# Mutating a helical minibinder against TsaB

The surface this binder covered on TsaB from Deinococcales (tRNA (adenosine(37)-N6)-threonylcarbamoyltransferase complex dimerization subunit type 1) was mostly helical and largely nonpolar, with arginines and loops around its edges. The 74-residue minibinder lay across it using its first and third helices. All structures and binding effects described here were computed, not measured.

Target sequence: MLTLALDTATPDLSLALVTPQGTFSYCERLERLHAQRIALETEQLFSHAGLPFRASRLVVGVGPGSYTGVRVAASYALGLARAWNAEVLGVSTLMAMAAAHEGRVGVTLDARRGNVYAGLYEVKEGQVVSTLIPDGKHPLVDFQAQVEAAGGTLLPNARVTGKMLALLADQHGVRDWKLHYL

Starting binder: MDDEIEKFLIELASILPRIIQYIEDEDPEGTREALKEYREALEKADKDPDKSLRKKIKKTVEKLEEFLESLEER

Predicted structure:
């Protein structure tokens, strides 16, 4: 089974191709170039893996995040899914940020004007075992206080990688996903 | 196909994100170029003699356009 994971909700273009032999990743900060680069970089990922341009499963970061950004990966993934007759699963972008760490992990993504998109998750061995504060939009100061009160650690610079999206897909992937417009 | 259908649908998939980004960036030159690519791809598919291929493409395009419309309601 080949899984392609894509997230454009953050300033990074985050891609991964998960194969039985290993994971091929791309994660670069592109700011506003996601739409221009997503197809090229995805095709390069398959080329570097030495694989035909086809996957049976797609995993999309649904945000929350950049309004324009979340739609870039979603539209590309839906188009590819039609071409490949592949399933598409949605995963929270914030959850994927947290899953790379251990314990009670608070993650944030800038939502401008002193606000953040944020969530607090309990993570054990790369699995999100519970959600302590669901995805939401908060003043940063308020969210910091909530994380501290819950005994968690705030990671203000966490990144989402395609590998983490793919890792979460089996337990947290949703077929009838919608974009998180918070 | 199914290879011809797949190749066409991959081409469409690569165009849609650019249309979204250019419209939202208020980049009329980028928008015009991406829309031109989209129209040219559809015209090529509509000329294909295989009726089954044309029907499958039409259905897929309808679903993708419905998705795009749902995004633009925001």
């Amino acid at each position: 089974m080949l899984t392609l994971a894509l997230d454009t909700a953050t300033p990074d273009l985050s891609l991964a191709l998960v194969t039985p032999q290993g994971t091929f990743s791309y994660c670069e900060r592109l700011e506003r170039l996601h739409a221009q680069r997503i197809a090229l970089e995805t095709e390069q990922l398959f080329s570097h893996a030495g694989l035909p341009f086809r996957a049976s499963r797609l995993v999309v970061g649904v945000g929350p995040g950049s309004y324009t950004g979340v739609r870039v990966a979603a539209s590309y993934a839906l188009g590819l899914a039609r071409a490949w007759n592949a399933e598409v699963l949605g995963v929270s972008t914030l959850m994927a940020m947290a899953a790379a760490h251990e314990g009670r992990v608070g993650v944030t993504l800038d939502a401008r004007r002193g606000n953040v998109y944020a969530g607090l998750y309990e993570v054990k061995e790369g699995q999100v075992v519970s959600t302590l504060i669901p995805d939401g939009k908060h003043p940063l100061v308020d969210f910091q206080a909530q994380v501290e009160a819950a005994g968690g650690t705030l990671l203000p610079n966490a990144r989402v990688t395609g590998k983490m999206l793919a890792l979460l897909a089996d337990q947290h992937g949703v077929r009838d996903w919608k974009l998180h417009y918070l | 196909m199914d290879d011809e259908i797949e190749k066409f649908l991959i081409e469409l998939a690569s165009i849609l994100p650019r249309i979204i980004q250019y419209i939202e960036d208020e980049d009329p030159e980028g928008t015009r170029e991406a829309l031109k690519e989209y129209r040219e791809a559809l015209e090529k598919a509509d000329k294909d003699p295989d009726k089954s291929l044309r029907k499958k493409i039409k259905k897929t395009v309808e679903k993708l356009e419905e998705f795009l419309e749902s995004l633009e309601e925001r």

Each trial mutated the incumbent, the best design up to that point, and was compared with it.

## Trial 1: I10W

The I10W variant was predicted to bind the target worse. In the binder's first helix, Ile10 had rested against target Phe53. Tryptophan kept that contact and also reached target Ala83, so lost contacts did not explain the result; the broad indole may simply have fitted less comfortably.

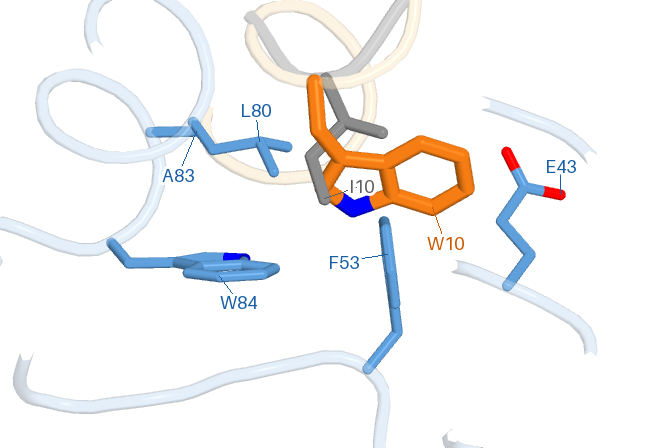
I10W near target Phe53, Leu80, Ala83 and Trp84, with the old side chain gray, the new one orange and target residues blue. Throughout, dashed lines are the polar contacts of just the one model drawn; the text follows the consensus of the predictions, so the two can differ.

## Trial 2: E24W

As for E24W, the binder ended up with far worse predicted binding. Glu24, late in the first helix, had hydrogen-bonded to target Thr68 and formed a salt bridge with target Arg71. The variant could not be placed reliably on the target, plausibly because a bulky, uncharged ring cannot stand in for that carboxylate.

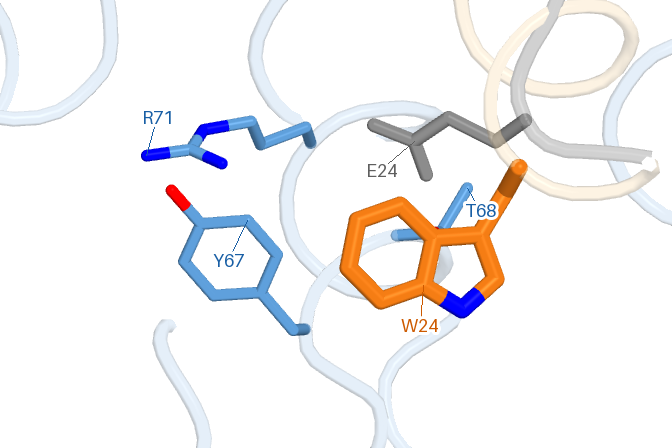
E24W beside target Tyr67, Thr68 and Arg71.

## Trial 3: A13I

A13I likely made a much poorer binder than the incumbent. The methyl of Ala13, midway along the first helix, had nestled against target Tyr76, Gly79 and Leu80. No dependable complex emerged with isoleucine. A glycine lets a neighbouring helix approach closely, and a branched side chain probably prevented that approach.

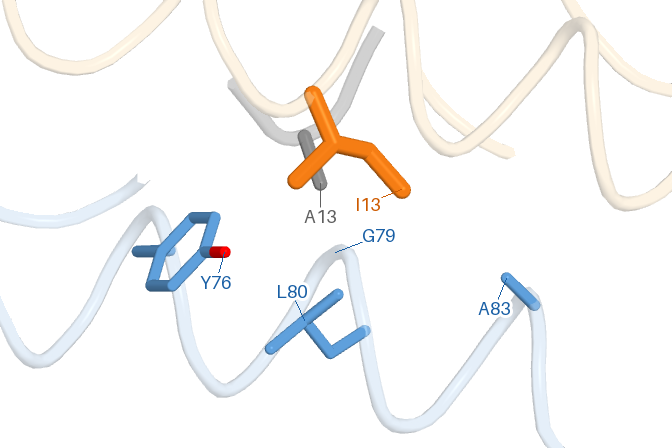
A13I among target Tyr76, Gly79, Leu80 and Ala83.

## Trial 4: K63E

The K63E variant was predicted to bind better and became the incumbent. Lys63, in the binder's third helix, had only grazed target Arg82, a residue of like charge. Glutamate formed a salt bridge with it, presumably turning a repulsion into an attraction.

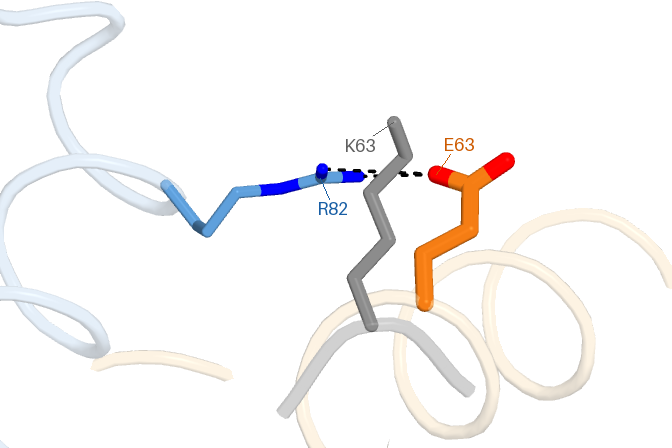
K63E next to target Arg82.

## Trial 5: E6A/S14A/R74H

With E6A/S14A/R74H, predicted binding improved, and all three mutations were carried forward. In the first helix, Ala6 gave up the glutamate's salt bridge to target Arg54 and its contact with Trp84, retaining Ala83. Ala14, like the serine before it, only brushed target Ala39 and Tyr76. At the C-terminus, Arg74 had skimmed target Leu179 and Tyr181, whereas histidine leaned against and hydrogen-bonded to target Tyr67. Binder Ile10 also gained contact with target Ala83.

No single mutation could be credited, but the Arg54 salt bridge was evidently dispensable in this combination.

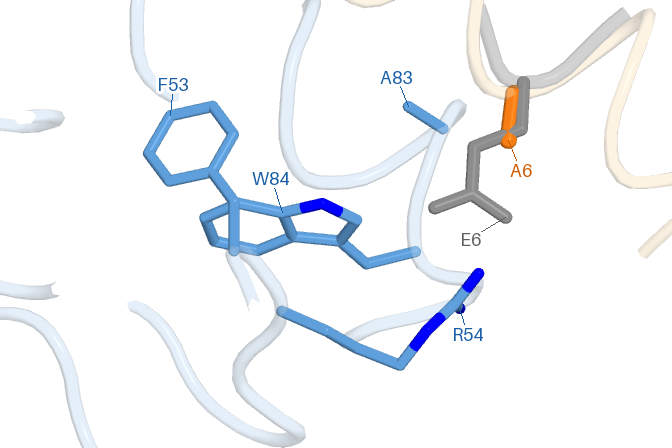
E6A with target Phe53, Arg54, Ala83 and Trp84.

## Trial 6: M1W/P17Y

M1W/P17Y was likely a far poorer binder, and its position on the target was uncertain. The binder's N-terminal Met1 had made no consistent contact, while Pro17 in the first helix had been tucked among target Ala35, Ile38, Val72 and Tyr76. Crowding by tyrosine in that nonpolar hollow seemed the likelier cause, though the two mutations were not separated.

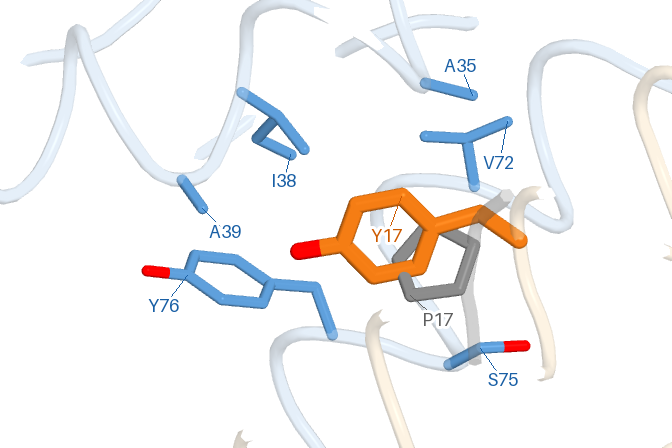
P17Y among target Ala35, Ile38, Val72, Ser75 and Tyr76.

## Trial 7: L16Y/T60A

The L16Y/T60A variant bound better in the prediction and took over as incumbent. Tyr16, in the first helix, touched target Ser75 as lightly as leucine had. In the third helix, alanine loosened the contact Thr60 had made with target Arg82.

Those local changes hardly explained the gain. Elsewhere, binder Ile10 picked up target Leu80 and binder Leu71 picked up target Ala74 and Ser75, while binder Phe67 lost target Leu78. The helices may have settled differently, through either mutation or both.

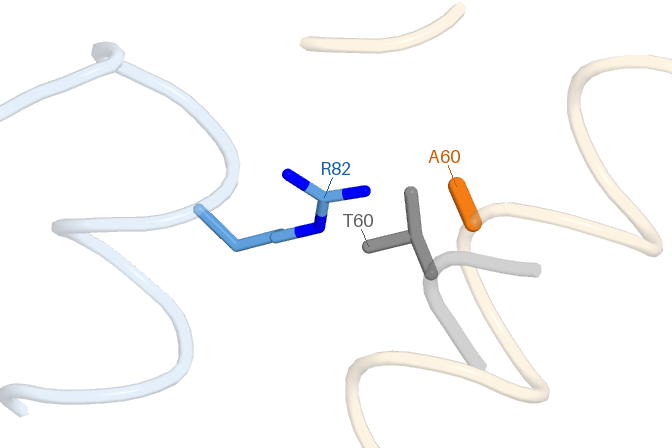
T60A beside target Arg82.

## Trial 8: M1W/Y16N

As for M1W/Y16N, predicted binding ended up much worse, with no trustworthy placement of the binder. Met1 had been marginally in contact with target Arg82 and Ala83, and Tyr16 with target Ser75, so neither was an obvious anchor. Asparagine, small and poor at forming helices, may have weakened the binder's fold. However, M1W was shared with trial 6 and could have contributed both times.

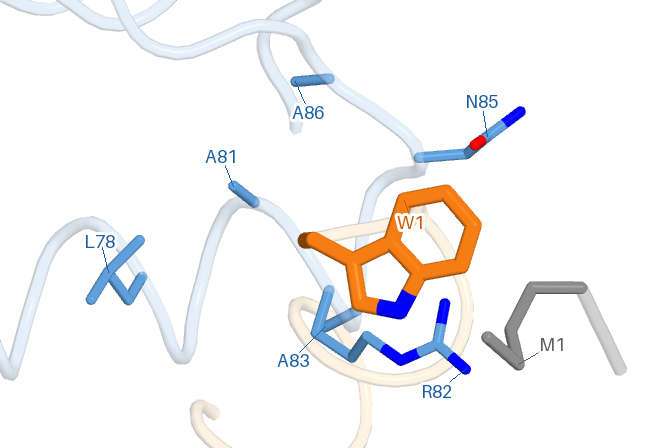
M1W, laid onto the earlier design's pose, near target Leu78, Arg82 and Ala83.

## Trial 9: E24D

E24D likely made a better binder and was kept. In the incumbent, Glu24 had lain against target Tyr67, Thr68 and Arg71, forming a salt bridge with the arginine but no longer a hydrogen bond with the threonine. Aspartate left Tyr67, preserved the salt bridge and restored the hydrogen bond. Taken with E24W, this suggested a site suited to a compact acid that could engage both partners.

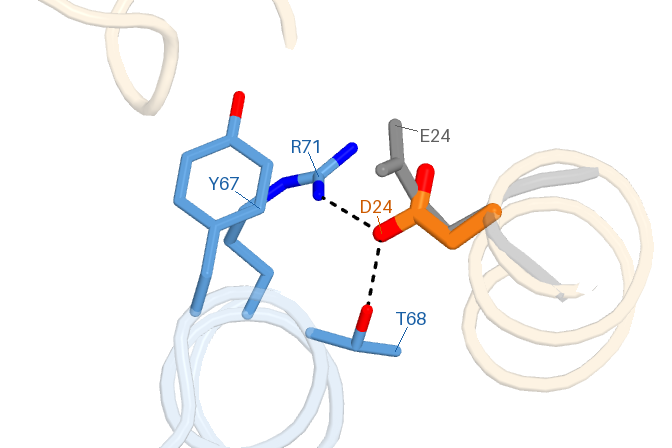
E24D with target Tyr67, Thr68 and Arg71.

## Trial 10: P17A/A60T

The P17A/A60T variant was predicted to bind worse. Ala17 lost proline's close fit against target Ala35, Ile38, Val72 and Tyr76, making only glancing contacts, while Thr60 again pressed against target Arg82. Binder Ala13 lost target Leu80, and binder Leu64 lost target Leu78 and Gly79. New contacts, including a hydrogen bond from binder Gln21 to the backbone of target Arg32, did not make up the difference. An underfilled hollow was a plausible cause, though Thr60 might have contributed.

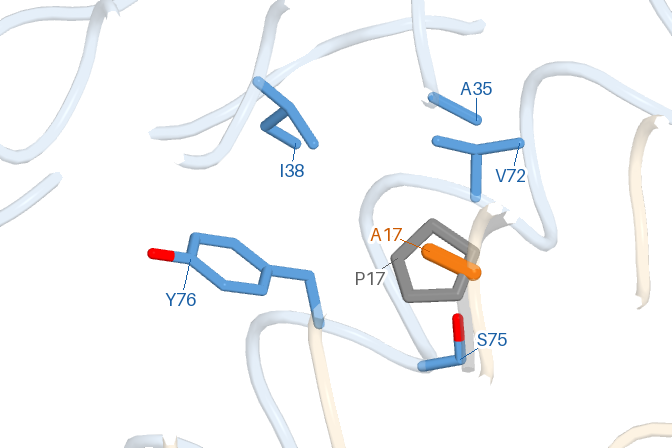
P17A facing target Ala35, Ile38, Val72, Ser75 and Tyr76.

## Trial 11: P17S

With P17S, the binder ended up with weaker predicted binding. Serine hydrogen-bonded to target Ser75 and the backbone of Val72 and Tyr76, but of proline's packing partners it kept only Val72. Despite some gains nearby, binder Ala13 lost target Tyr76 and Leu80, and binder Leu64 lost target Leu78.

This trial isolated position 17. Hydrogen bonds apparently could not replace the nonpolar ring, and all the substitutions so far were consistent with a hollow of about proline's size.

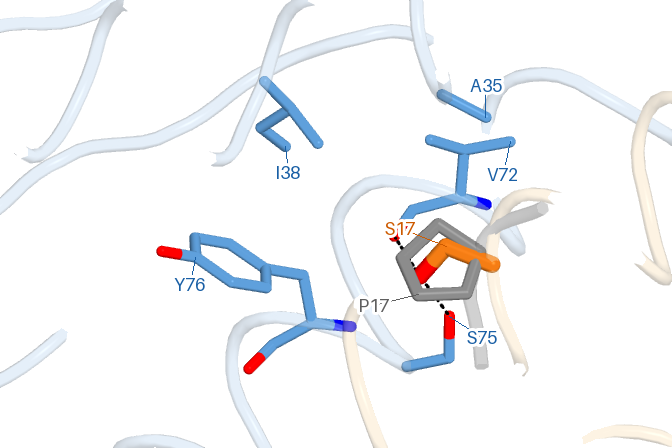
P17S facing target Ala35, Ile38, Val72, Ser75 and Tyr76.

## Trial 12: Q21H

Q21H was likely on par with the incumbent and was not adopted. Gln21, in the first helix, had contacted target Ala35 and Thr68. Histidine kept Ala35 and traded Thr68 for a hydrogen bond to target Gln36, to which binder Tyr22 also bonded. These bonds may have gained little over bonding to water.

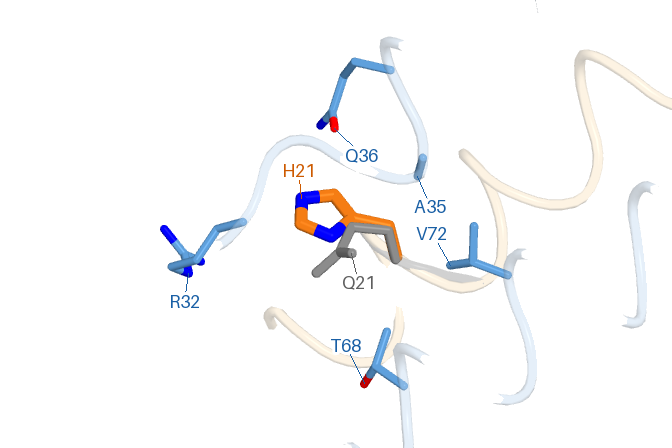
Q21H near target Arg32, Ala35, Gln36 and Thr68.

## Trial 13: L71K

The L71K variant was predicted to bind far worse. At the end of the binder's third helix, Leu71 had fitted among target Ala74, Ser75, Leu78, Trp177 and Leu179, its backbone hydrogen-bonded to target Tyr181. Lysine retained only Leu78 and Trp177, bonding instead to the backbone of Trp177. Binder Gln21 and Asp24 gained contacts, but these seemingly could not offset a charged, unbranched chain in a largely hydrophobic pocket.

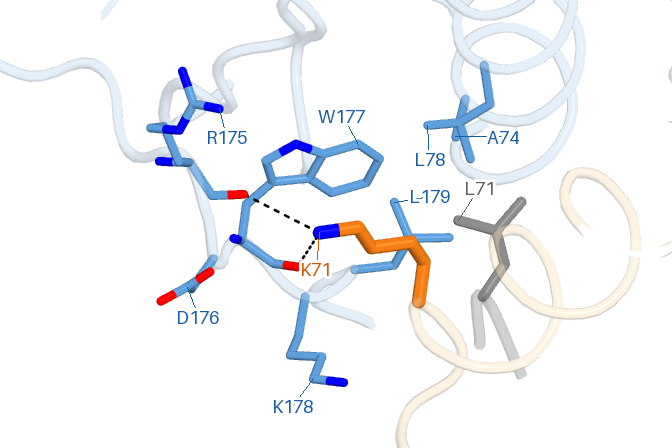
L71K with target Ala74, Leu78, Trp177 and Leu179.

## Trial 14: A13G/P17A/I20V

As for A13G/P17A/I20V, computed binding fell sharply. All three mutations shrank side chains along the first helix. Gly13 lost alanine's snug contact with target Tyr76, Gly79 and Leu80, and Ala17 held only target Val72, while Val20 still met target Arg71 as isoleucine had. Binder Asp24 lost its salt bridge, and binder Leu71 lost target Ser75 and its backbone bond to Tyr181. Thinning this face probably unsettled the wider interface, though the blame could not be divided.

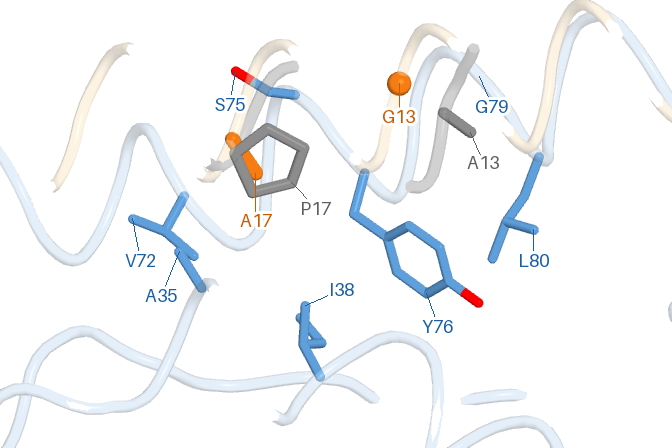
P17A and A13G against target Ala35, Ile38, Val72, Tyr76, Gly79 and Leu80.

## Trial 15: L71V

L71V likely gave a poorer binder than the incumbent. Valine touched target Leu78 and Trp177 but no longer lay against Ala74, Ser75 or Leu179. A backbone hydrogen bond to target Leu179 replaced the one to Tyr181, and binder Ser70 and Tyr22 gained hydrogen bonds. The predicted penalty was milder than with lysine, suggesting that nonpolar character helped but that filling the pocket took leucine's reach.

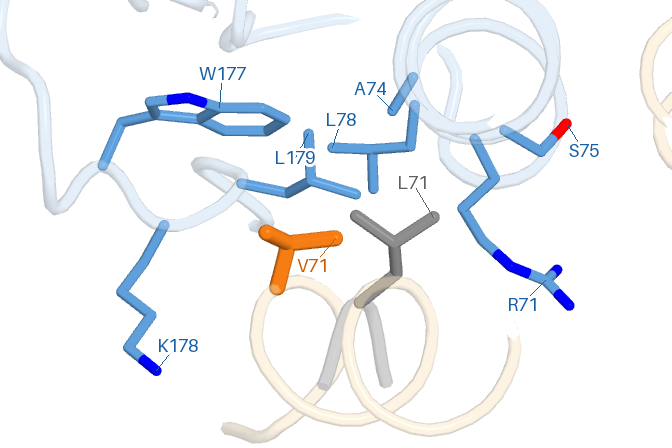
L71V with target Ala74, Ser75, Leu78, Trp177 and Leu179.

## Trial 16: A13G/A60T

The A13G/A60T variant was predicted to bind about as well, and the incumbent stayed. Gly13 made only faint contact with target Ser75, Tyr76 and Gly79, while Thr60 regained firm contact with target Arg82. Binder Leu64 lost target Gly79, and binder Leu68 lost target Leu78.

Unless the mutations offset each other, position 13 tolerated shrinking far better than enlargement. That also pointed to P17A as the likelier liability in trial 10.

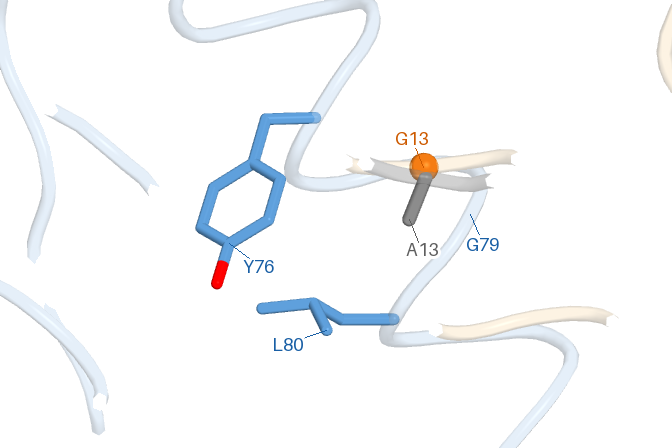
A13G opposite target Tyr76, Gly79 and Leu80.

## Trial 17: L53G

With L53G, the binder ended up with much worse predicted binding. Neither leucine nor glycine at this position in the binder's third helix contacted the target consistently, and the only interface loss was between binder Leu68 and target Leu78. The effect was probably indirect, since glycine favors helices poorly and would remove any support leucine gave the bundle.

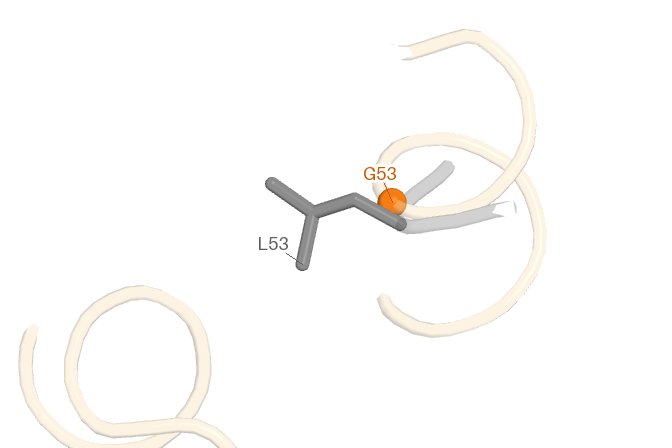
L53G in the binder, with no target residue close enough to be drawn.

## The final design

The best design came from trial 9 and carried E6A/S14A/L16Y/E24D/T60A/K63E/R74H. It was predicted to bind far better than the starting design, with a confidently modelled interface.

Final binder: MDDEIAKFLIELAAIYPRIIQYIDDEDPEGTREALKEYREALEKADKDPDKSLRKKIKKAVEELEEFLESLEEH

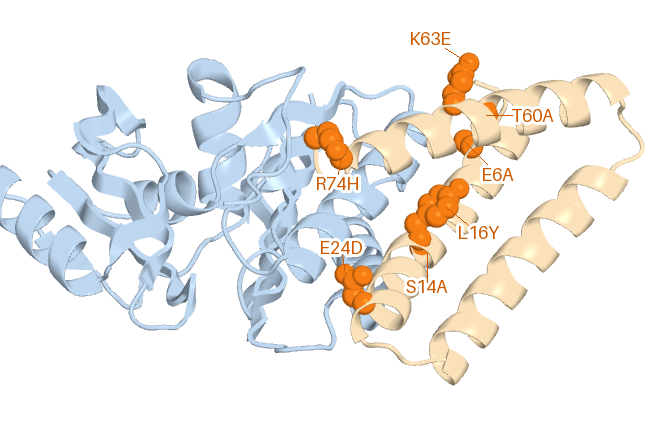
The final complex, with the target pale blue, the binder pale orange and side chains that differ from the start as orange spheres.

## What this target wants from a binder

The predictions favored a nonpolar centre with closely matched side chains. On the binder's first helix, that meant isoleucine rather than tryptophan at position 10 against target Phe53, a small residue at 13 over target Gly79, and proline at 17 among target Ala35, Ile38, Val72 and Tyr76. On the third helix, Leu64 and Leu68 covered target Leu78, and leucine was preferred at 71, in the pocket bordered by target Trp177 and Leu179.

Around the edges, the predictions favored acids facing arginines: binder Asp24 with target Arg71 and Thr68, and binder Glu63 with target Arg82. Binder Asp25 and Glu72 also paired with target Arg32 and Arg71, although neither was tested.

They argued against bulk at binder positions 13 and 24, a shorter or charged side chain at 71, and glycine at 53, away from the interface. Extra hydrogen bonds were not predicted to compensate for lost nonpolar packing at either 17 or 71.